# Designing a nanobody against a Polynucleobacter COQ10 START domain protein

The target is a Polynucleobacter protein annotated as containing a coenzyme Q-binding COQ10 START domain, and the sequence may be just one domain of it. The site lies on its β-strands and mixes hydrophobic, polar and charged side chains.

Target sequence: MAVLTLRRLDQVISKTILGIALLTTNLTVSADNLQDPFRVKANVVQQGDTFLITASYQSPLNQCQAYHFLTDYEAAKKVPGVIDSKATRHSDHKVLVERWAEEKILFFTIKLHTLIEYTEYPMKGTEFVQIKGDSKRFTGHWSILPNSSGTQIKYEGLLEPDSHLPMFILKYFIQNNLEDRFRFMAKMAADAQQLESACR

Starting nanobody (VHH, 117 residues): QVQLAESGGGLVQPGGSLRLSCSASGGIDRFHTTGWYRQAPGKQRELVASITLLEPALTNYADSVKGRFTISRDNVEKRVYLEMNNLKPEDTAVYYCNAELFGDQYWGQGTQVTVSS

In silico complex, binder last:
Amino acid sequence: MAVLTLRRLDQVISKTILGIALLTTNLTVSADNLQDPFRVKANVVQQGDTFLITASYQSPLNQCQAYHFLTDYEAAKKVPGVIDSKATRHSDHKVLVERWAEEKILFFTIKLHTLIEYTEYPMKGTEFVQIKGDSKRFTGHWSILPNSSGTQIKYEGLLEPDSHLPMFILKYFIQNNLEDRFRFMAKMAADAQQLESACR
Amino acid sequence: QVQLAESGGGLVQPGGSLRLSCSASGGIDRFHTTGWYRQAPGKQRELVASITLLEPALTNYADSVKGRFTISRDNVEKRVYLEMNNLKPEDTAVYYCNAELFGDQYWGQGTQVTVSS
């Protein structure tokens, strides 16, 4: 029988509270809208056991560059939490992507292994669906919307997790990390612009 | 070629109700966002309501119809509906089904709604 002392419970609670405080402090540093060159917007809505995740950012990439960035599925391993991403082209517009990810949520490590099918729509975006893996459902789309400043990139995804963690913990983690993940991707895309010669 | 079809328009008295329906060739569920716009004579086409494909769906309403109109989707019948309650003369317009896929917009032919004594 594990008898937790009050001091050990305090340490666990303190690490959890400290972890949340560090995340919220780092994530709640309010960027002035004039200081966010990517104008990242991100939101999560919960209904029962599902999350709808929406996000958008403004990219300097043109349609061609944005499409090549979004369809470089193996570059996803550069995104925080992604361990590896392996793509196998099934047809001209169908790609199977095997993806391994880890997420640290409070003091738990969640490991995810998924097989995702992407349907490509040249210059327009992608649709994706998990066909096998650790979520009950994972599906959505990326849209490339050209404008005078380059492209607006939009994401809409449905996630029904298969986790022992309570949904309110998962929602808290998603809400507090989503904007930074999309800002990281927006930065990565912009940095890749100079290297994408196929669109010059 | 994508074809959207509206139904359910007509003539009603003020305070009345109507239900509009929209379907699409190939299924309305192929689009990322669907909804309803309206255009009164001499006016610009304006958004009435929209609904997203994925669940939980996000809805958006024009301020002038909030609390009176409800957009919904039936995934079995593959239709989008606009329930219009407490109709007013200013709701008189041609109502268009709209669908959006990767930023491209698709439109139905429109259905007339007339609210008159």

Numbering runs sequentially along each chain, without an antibody scheme. All structures and effects on binding here come from a model's assessment of the interface, and none is measured.

At the start, binder H32 in CDR1 hydrogen-bonds to target E127 and H141. In CDR2, binder L54 rests against target L52, E156, G157 and L158, while binder P56 and L58 cover target V45 and L52, with P56 also reaching Q47. In CDR3, binder F102 lies across target Y121, K124, G125, T126, E127, W142 and S143, and binder D104 forms a salt bridge with target K124.

Every replacement is in the binder. Each variant is built on and compared with the best design so far, called the reference.

## 1. P56E+F102M

Let's talk about P56E+F102M, which is predicted to hurt binding badly. The model cannot place this variant reliably, so there are no new contacts to read. A charge replaces the proline beside target V45 and L52, and a flexible chain replaces the ring lying across target Y121 and its neighbours. Either could be responsible.

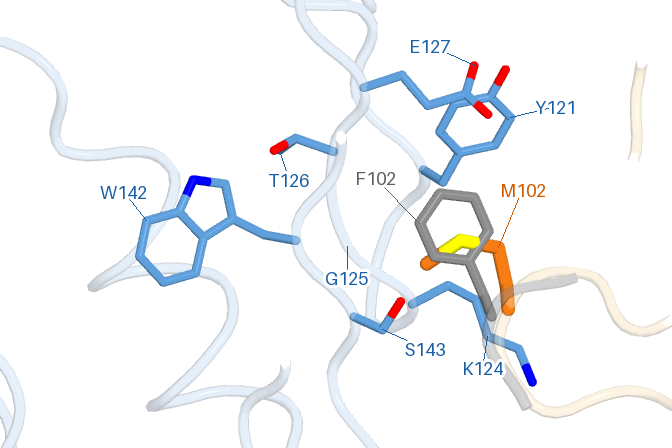
F102M near target Y121, K124 and W142, with the variant laid onto the earlier pose, the old side chain gray, the new one orange and target residues blue. These views use one predicted model apiece and draw its polar contacts as dashes; some don't hold up in repeat predictions, and the text doesn't count them.

## 2. F102T

F102T vs. the reference: a large predicted advantage to the reference. Again no dependable pose emerges, but this time a single replacement is the cause. Small, polar threonine probably cannot cover the broad patch that phenylalanine occupies.

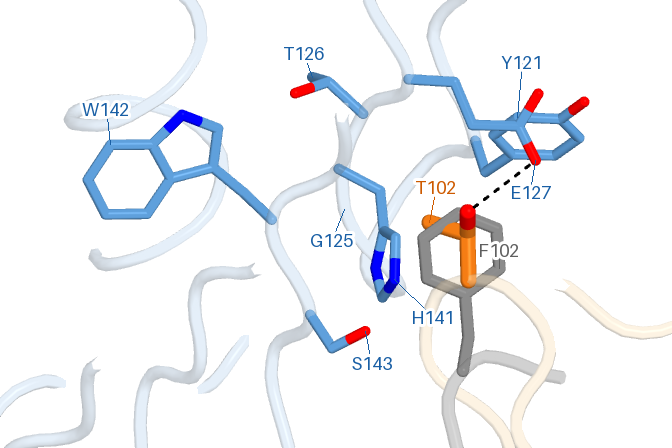
F102T with target Y121, E127, H141 and W142.

## 3. R30H

The complex with the R30H variant is predicted to be about as tight as the reference. In CDR1, R30 has no consistent target contact, and histidine only grazes target E127. Elsewhere, binder E55 gains a backbone hydrogen bond to target R137 and binder L54 loses target L52. The reference stays.

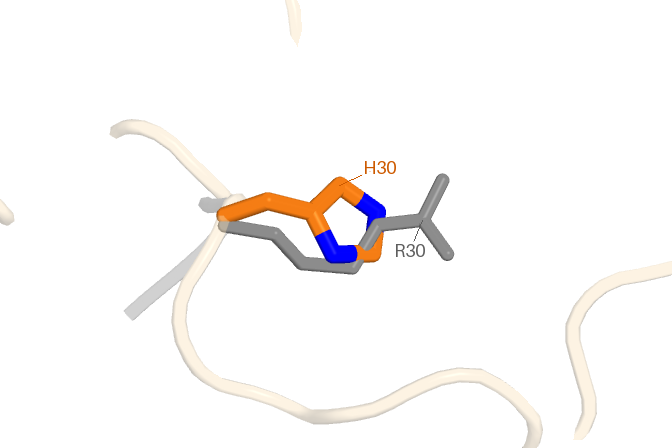
R30H, with no target residue close enough to draw.

## 4. H32R+L54I

The H32R+L54I variant is expected to bind far worse, and its placement is uncertain. Longer arginine may not reproduce histidine's hydrogen bonds to target E127 and H141. Isoleucine branches closer to the backbone than leucine and may fit poorly over target G157. The two effects cannot be separated.

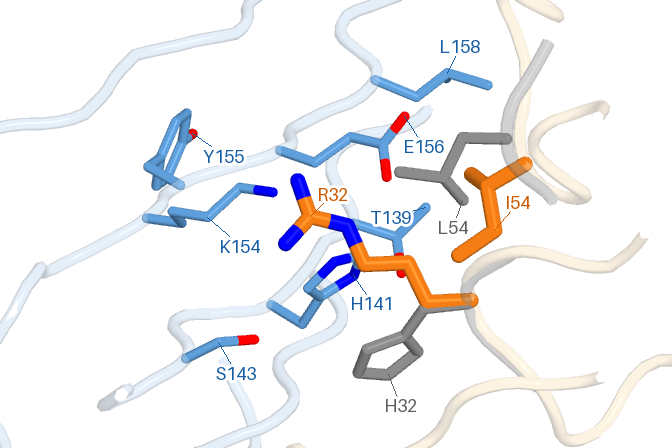
H32R+L54I near target H141, E156 and L158, with the variant laid onto the earlier pose.

## 5. D29S+A57G

Next is D29S+A57G, which is predicted to help binding and becomes the reference. Binder position 29 has no steady contact before or after, while G57 newly brushes target L52. Binder T52 gains a hydrogen bond to target E156, and binder L54 trades target L52 for T139. Glycine may let CDR2 settle differently, but neither replacement is tested alone.

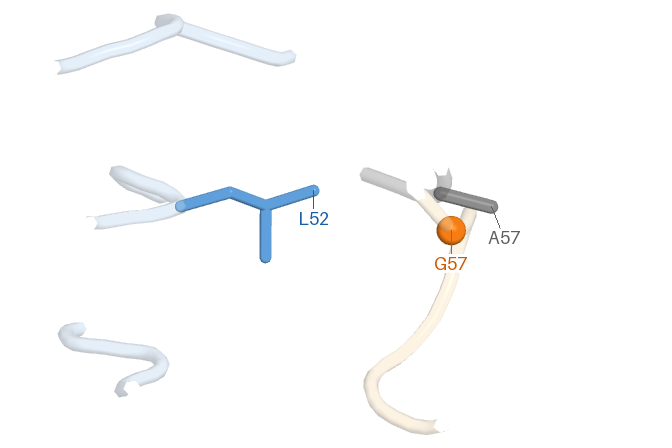
A57G beside target L52.

## 6. L53F+L54N+L58T

L53F+L54N+L58T vs. the reference: the prediction favors the reference by a wide margin. Binder F53 gains packing against target H141, E156 and G157, but N54 only skims target T54, and T58 loses target V45 and L52.

The pose shifts. Binder S29 meets target L158 and R30 pairs with target E127, while the hydrogen bonds from binder H32 to E127 and binder T52 to E156 disappear. Making two contacting leucines polar is a plausible cause.

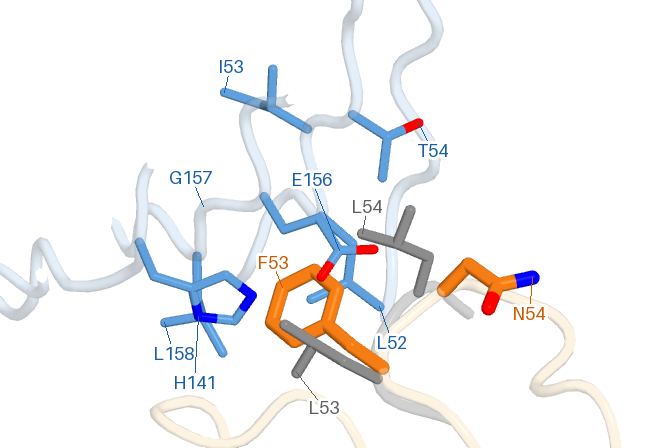
L53F+L54N near target T54, H141, E156 and L158, with the old binder laid onto the new pose.

## 7. T52N

The complex with the T52N variant is modelled as much weaker than the reference. Binder T52 both contacts and hydrogen-bonds to target E156, which asparagine hardly reaches. Binder L54 also loses target T139 and P56 loses target L52, though E55 gains a backbone hydrogen bond to target R137. In this setting, asparagine seems to unsettle CDR2.

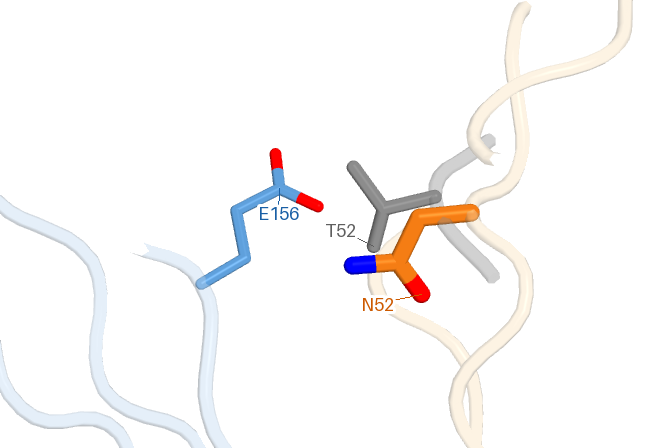
T52N beside target E156.

## 8. T52N+E55A+L101R

The T52N+E55A+L101R variant is predicted to bind about as well, so the reference stays. Here binder N52 does hydrogen-bond to target E156, and A55 sits against target L52, which glutamate only grazed. In CDR3, R101 turns a marginal contact with target E127 into a salt bridge and hydrogen-bonds to target Y121.

Binder P56 and L58 lose packing, while L54 gains some. Together, E55A and L101R offset the cost of T52N, so that cost depends on context.

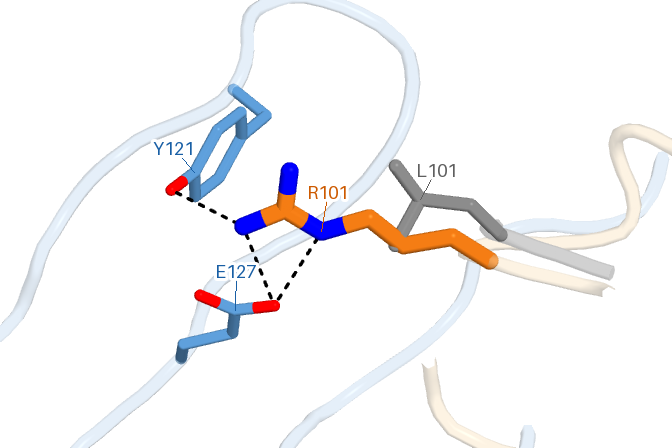
L101R with target Y121 and E127.

## 9. L53Y+L54F+P56R

Consider L53Y+L54F+P56R, which is predicted to hurt binding. Binder Y53 leans on target H141, F54 swaps target T139 for L52 and G140, and E55 gains a salt bridge to target R137. However, R56 gives up proline's packing against target Q47 and L52, and binder T52 loses its hydrogen bond to target E156. The added bulk apparently does not repay those losses.

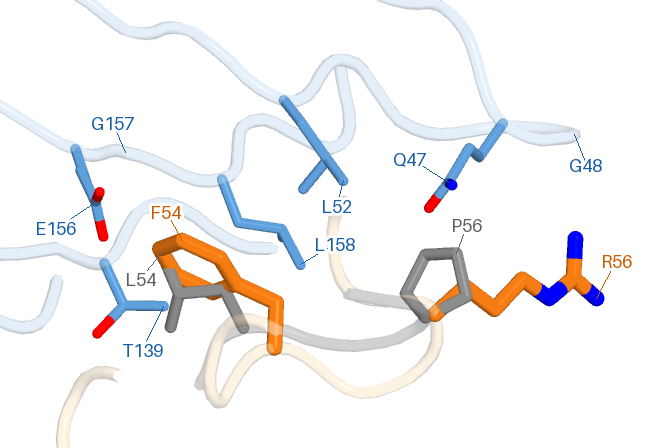
L54F+P56R with target Q47, L52, E156 and L158.

## 10. L54I+L58Q

L54I+L58Q vs. the reference: a large computed advantage to the reference. No trustworthy pose is found. Glutamine puts a polar amide where leucine covered target V45 and L52. Both variants carrying L54I lack a reliable placement, which makes it a suspect, though it never appears alone.

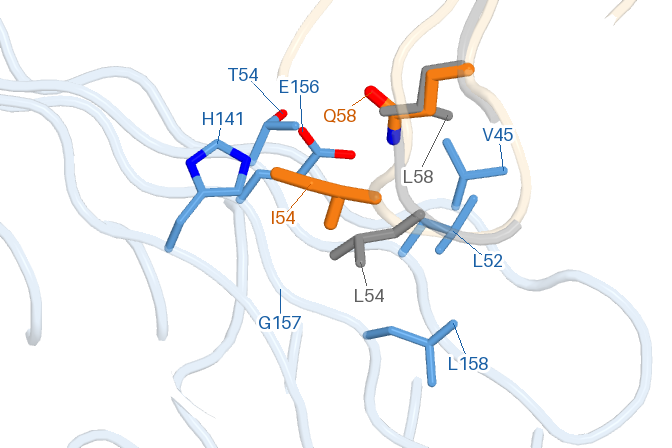
L54I+L58Q near target V45, L52 and L158, with the variant laid onto the earlier pose.

## 11. L53K

The complex with the L53K variant is predicted to be tighter, making it the new reference. Leucine only brushes target E156, whereas lysine forms a salt bridge with target E127. A long, positive side chain suits this acidic neighbourhood, and the charge pair seems to outweigh binder L54 losing target T139 and P56 losing target L52.

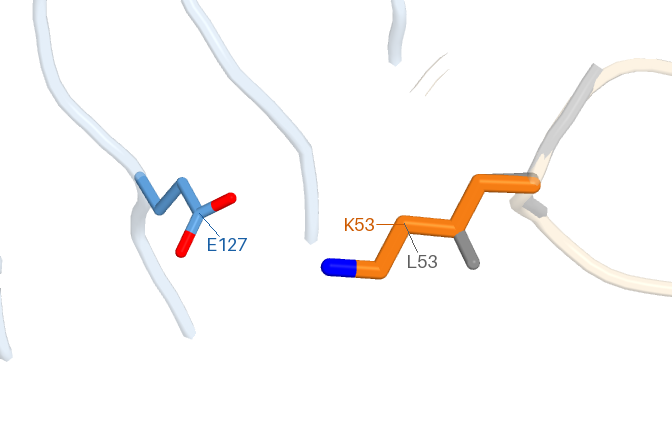
L53K with target E127.

## 12. G57S+D104N

The G57S+D104N variant is expected to bind worse. Binder S57 makes a backbone hydrogen bond to target Q47, which glycine only grazed. Binder E55 gains one to target R137, and P56 reaches target T50. Neutral N104, however, loses the salt bridge to target K124. That is a likely cost, although giving up glycine's flexibility could also matter.

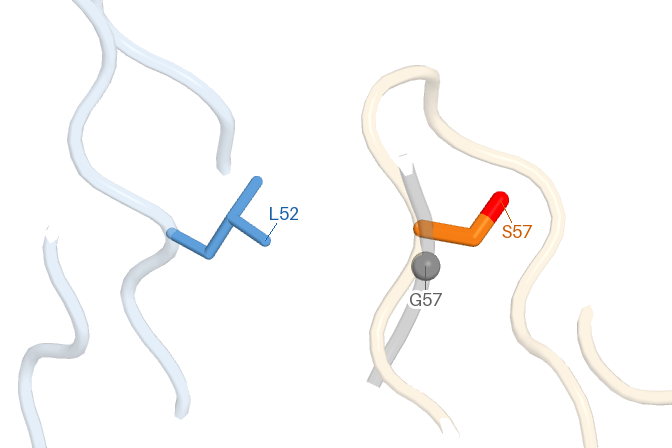
G57S beside target L52.

## 13. E55D+L58M+D104N

Now take E55D+L58M+D104N, which is predicted to hurt binding. Binder D55 exchanges faint contacts with target L52 and L158 for a backbone hydrogen bond to target R137. M58 keeps target V45 and L52 and adds T54. The salt bridge to target K124 is again missing, which points toward D104N without isolating it.

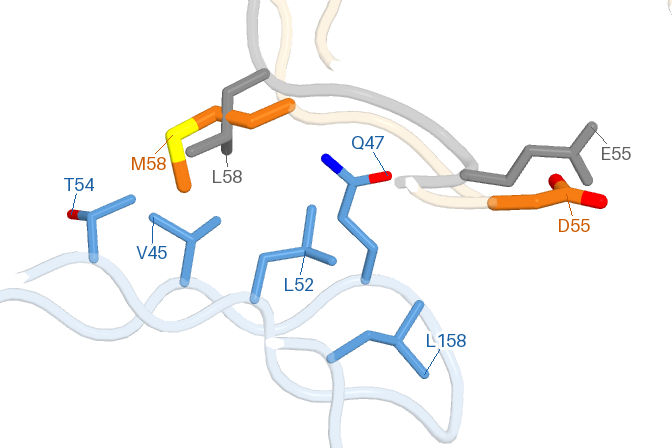
E55D+L58M with target V45, L52, T54 and L158.

## 14. F102L

F102L vs. the reference: the reference is far ahead in predicted binding. Leucine keeps target Y121, K124 and S143 but loses G125, T126, E127 and W142. Binder H32 gains only some packing against target E127. Being hydrophobic is apparently not enough here, and the patch seems to need a broad, flat ring.

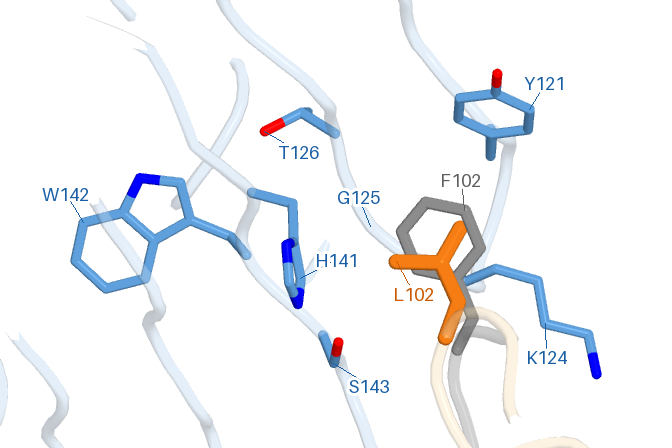
F102L with target Y121, K124, G125 and W142.

## 15. P56E+D104G

The complex with the P56E+D104G variant is modelled as far weaker than the reference. Neither new residue holds a steady contact, so the packing against target Q47 and the salt bridge to target K124 both go. Binder L58 also loses target V45. Gains elsewhere, including a salt bridge from binder E55 to target R137, do not compensate.

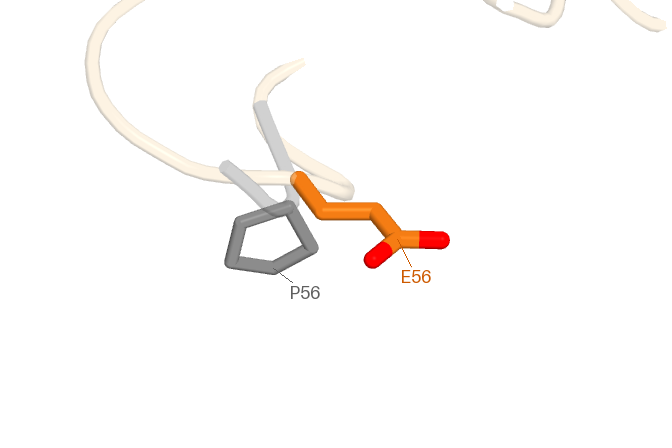
P56E with the old binder laid onto the new pose and no target residue close enough to draw.

## 16. R30H+E55G+P56L

The R30H+E55G+P56L variant is predicted to bind better and becomes the reference. Binder H30 drops arginine's faint contact with target E127, and G55, like glutamate, sits only loosely against the target. L56 keeps proline's packing against target Q47 and adds a backbone hydrogen bond to it.

Leucine has the backbone NH that proline lacks, and a neighbouring glycine may help the loop adjust. R30H alone made little difference earlier, so the CDR2 pair is the likelier source of the gain.

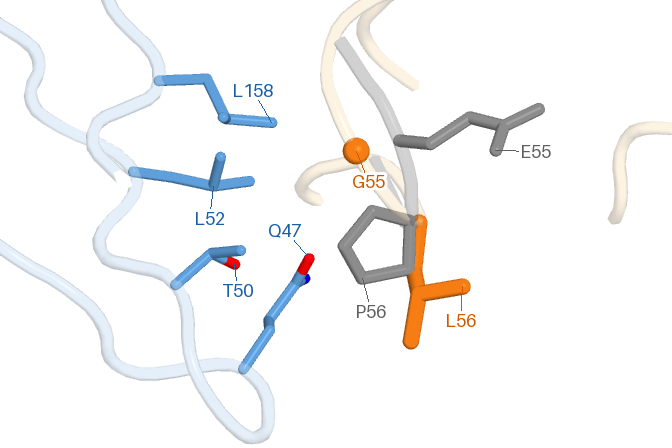
E55G+P56L with target Q47, T50, L52 and L158.

## 17. L58Y

Let's look at L58Y, which is predicted to hurt binding. Tyrosine keeps target V45 and L52, adds Q47 and L158, and hydrogen-bonds to target T50 and the backbone of target L52. Binder L56 loses its backbone hydrogen bond to target Q47, so the ring may disturb the loop. The contacts alone do not fully explain this result.

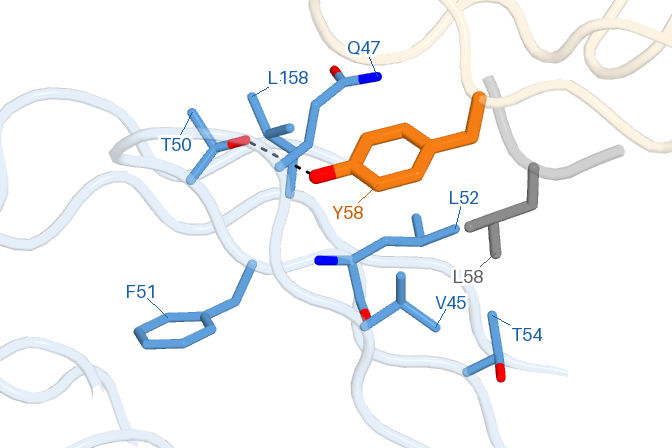
L58Y with target V45, Q47, T50, L52 and L158.

## 18. T52A+K53G+L56V

T52A+K53G+L56V vs. the reference: a large predicted advantage to the reference. Binder A52 loses what had become a slight contact with target E156, and G53 cannot form lysine's salt bridge to target E127. V56 still touches target Q47, but without the hydrogen bond. Binder L54 gains target T139 and a backbone hydrogen bond to target E156, which apparently cannot replace the lost polar contacts.

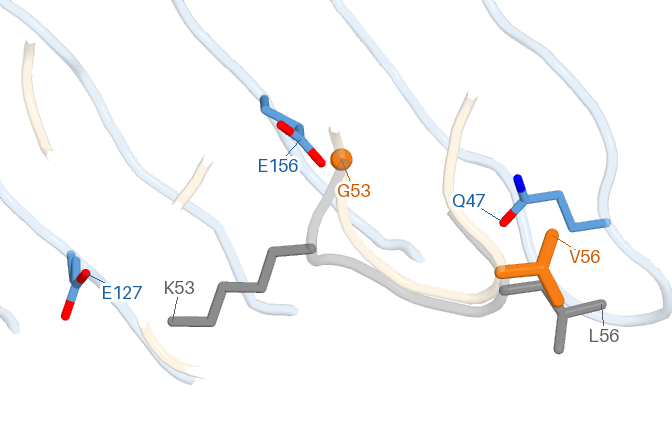
K53G+L56V with target Q47, E127 and E156.

## The best design and what the target wants

The best design is variant 16, carrying D29S+R30H+L53K+E55G+P56L+A57G. It is predicted to bind far better than the start, with a confidently modelled interface.

Final sequence: QVQLAESGGGLVQPGGSLRLSCSASGGISHFHTTGWYRQAPGKQRELVASITKLGLGLTNYADSVKGRFTISRDNVEKRVYLEMNNLKPEDTAVYYCNAELFGDQYWGQGTQVTVSS

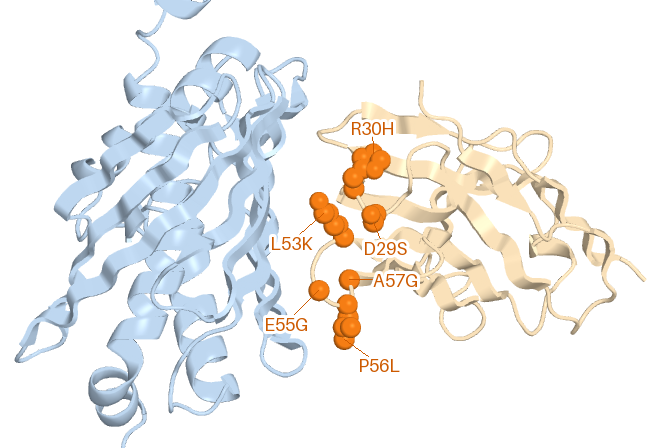
The final complex, with the target pale blue, the binder pale orange and side chains that differ from the start as orange spheres.

The predictions most clearly favor phenylalanine at binder 102, spread over the target patch around Y121, G125 and W142. They also favor complementary charges, with lysine at binder 53 for target E127 and, less directly shown, aspartate at binder 104 for target K124. Binder H32 keeps its hydrogen bonds to target E127 and H141, though it is never replaced alone.

In CDR2, the predictions favor leucine at binder 54 over target E156, G157 and L158, and at binder 58 over target V45 and L52. Between them, the preferred G55, L56 and G57 stretch makes backbone hydrogen bonds to target Q47 through L56 and G57. Threonine remains the safer choice at binder 52.

On these predictions, avoid smaller, non-aromatic residues at binder 102. Be wary of charge at 56, polar residues at 54 or 58, and losing the charges at 53 or 104, although that evidence comes from combined replacements. Extra bulk needs care too, since tyrosine at 58 touches more of the target yet is predicted to bind worse.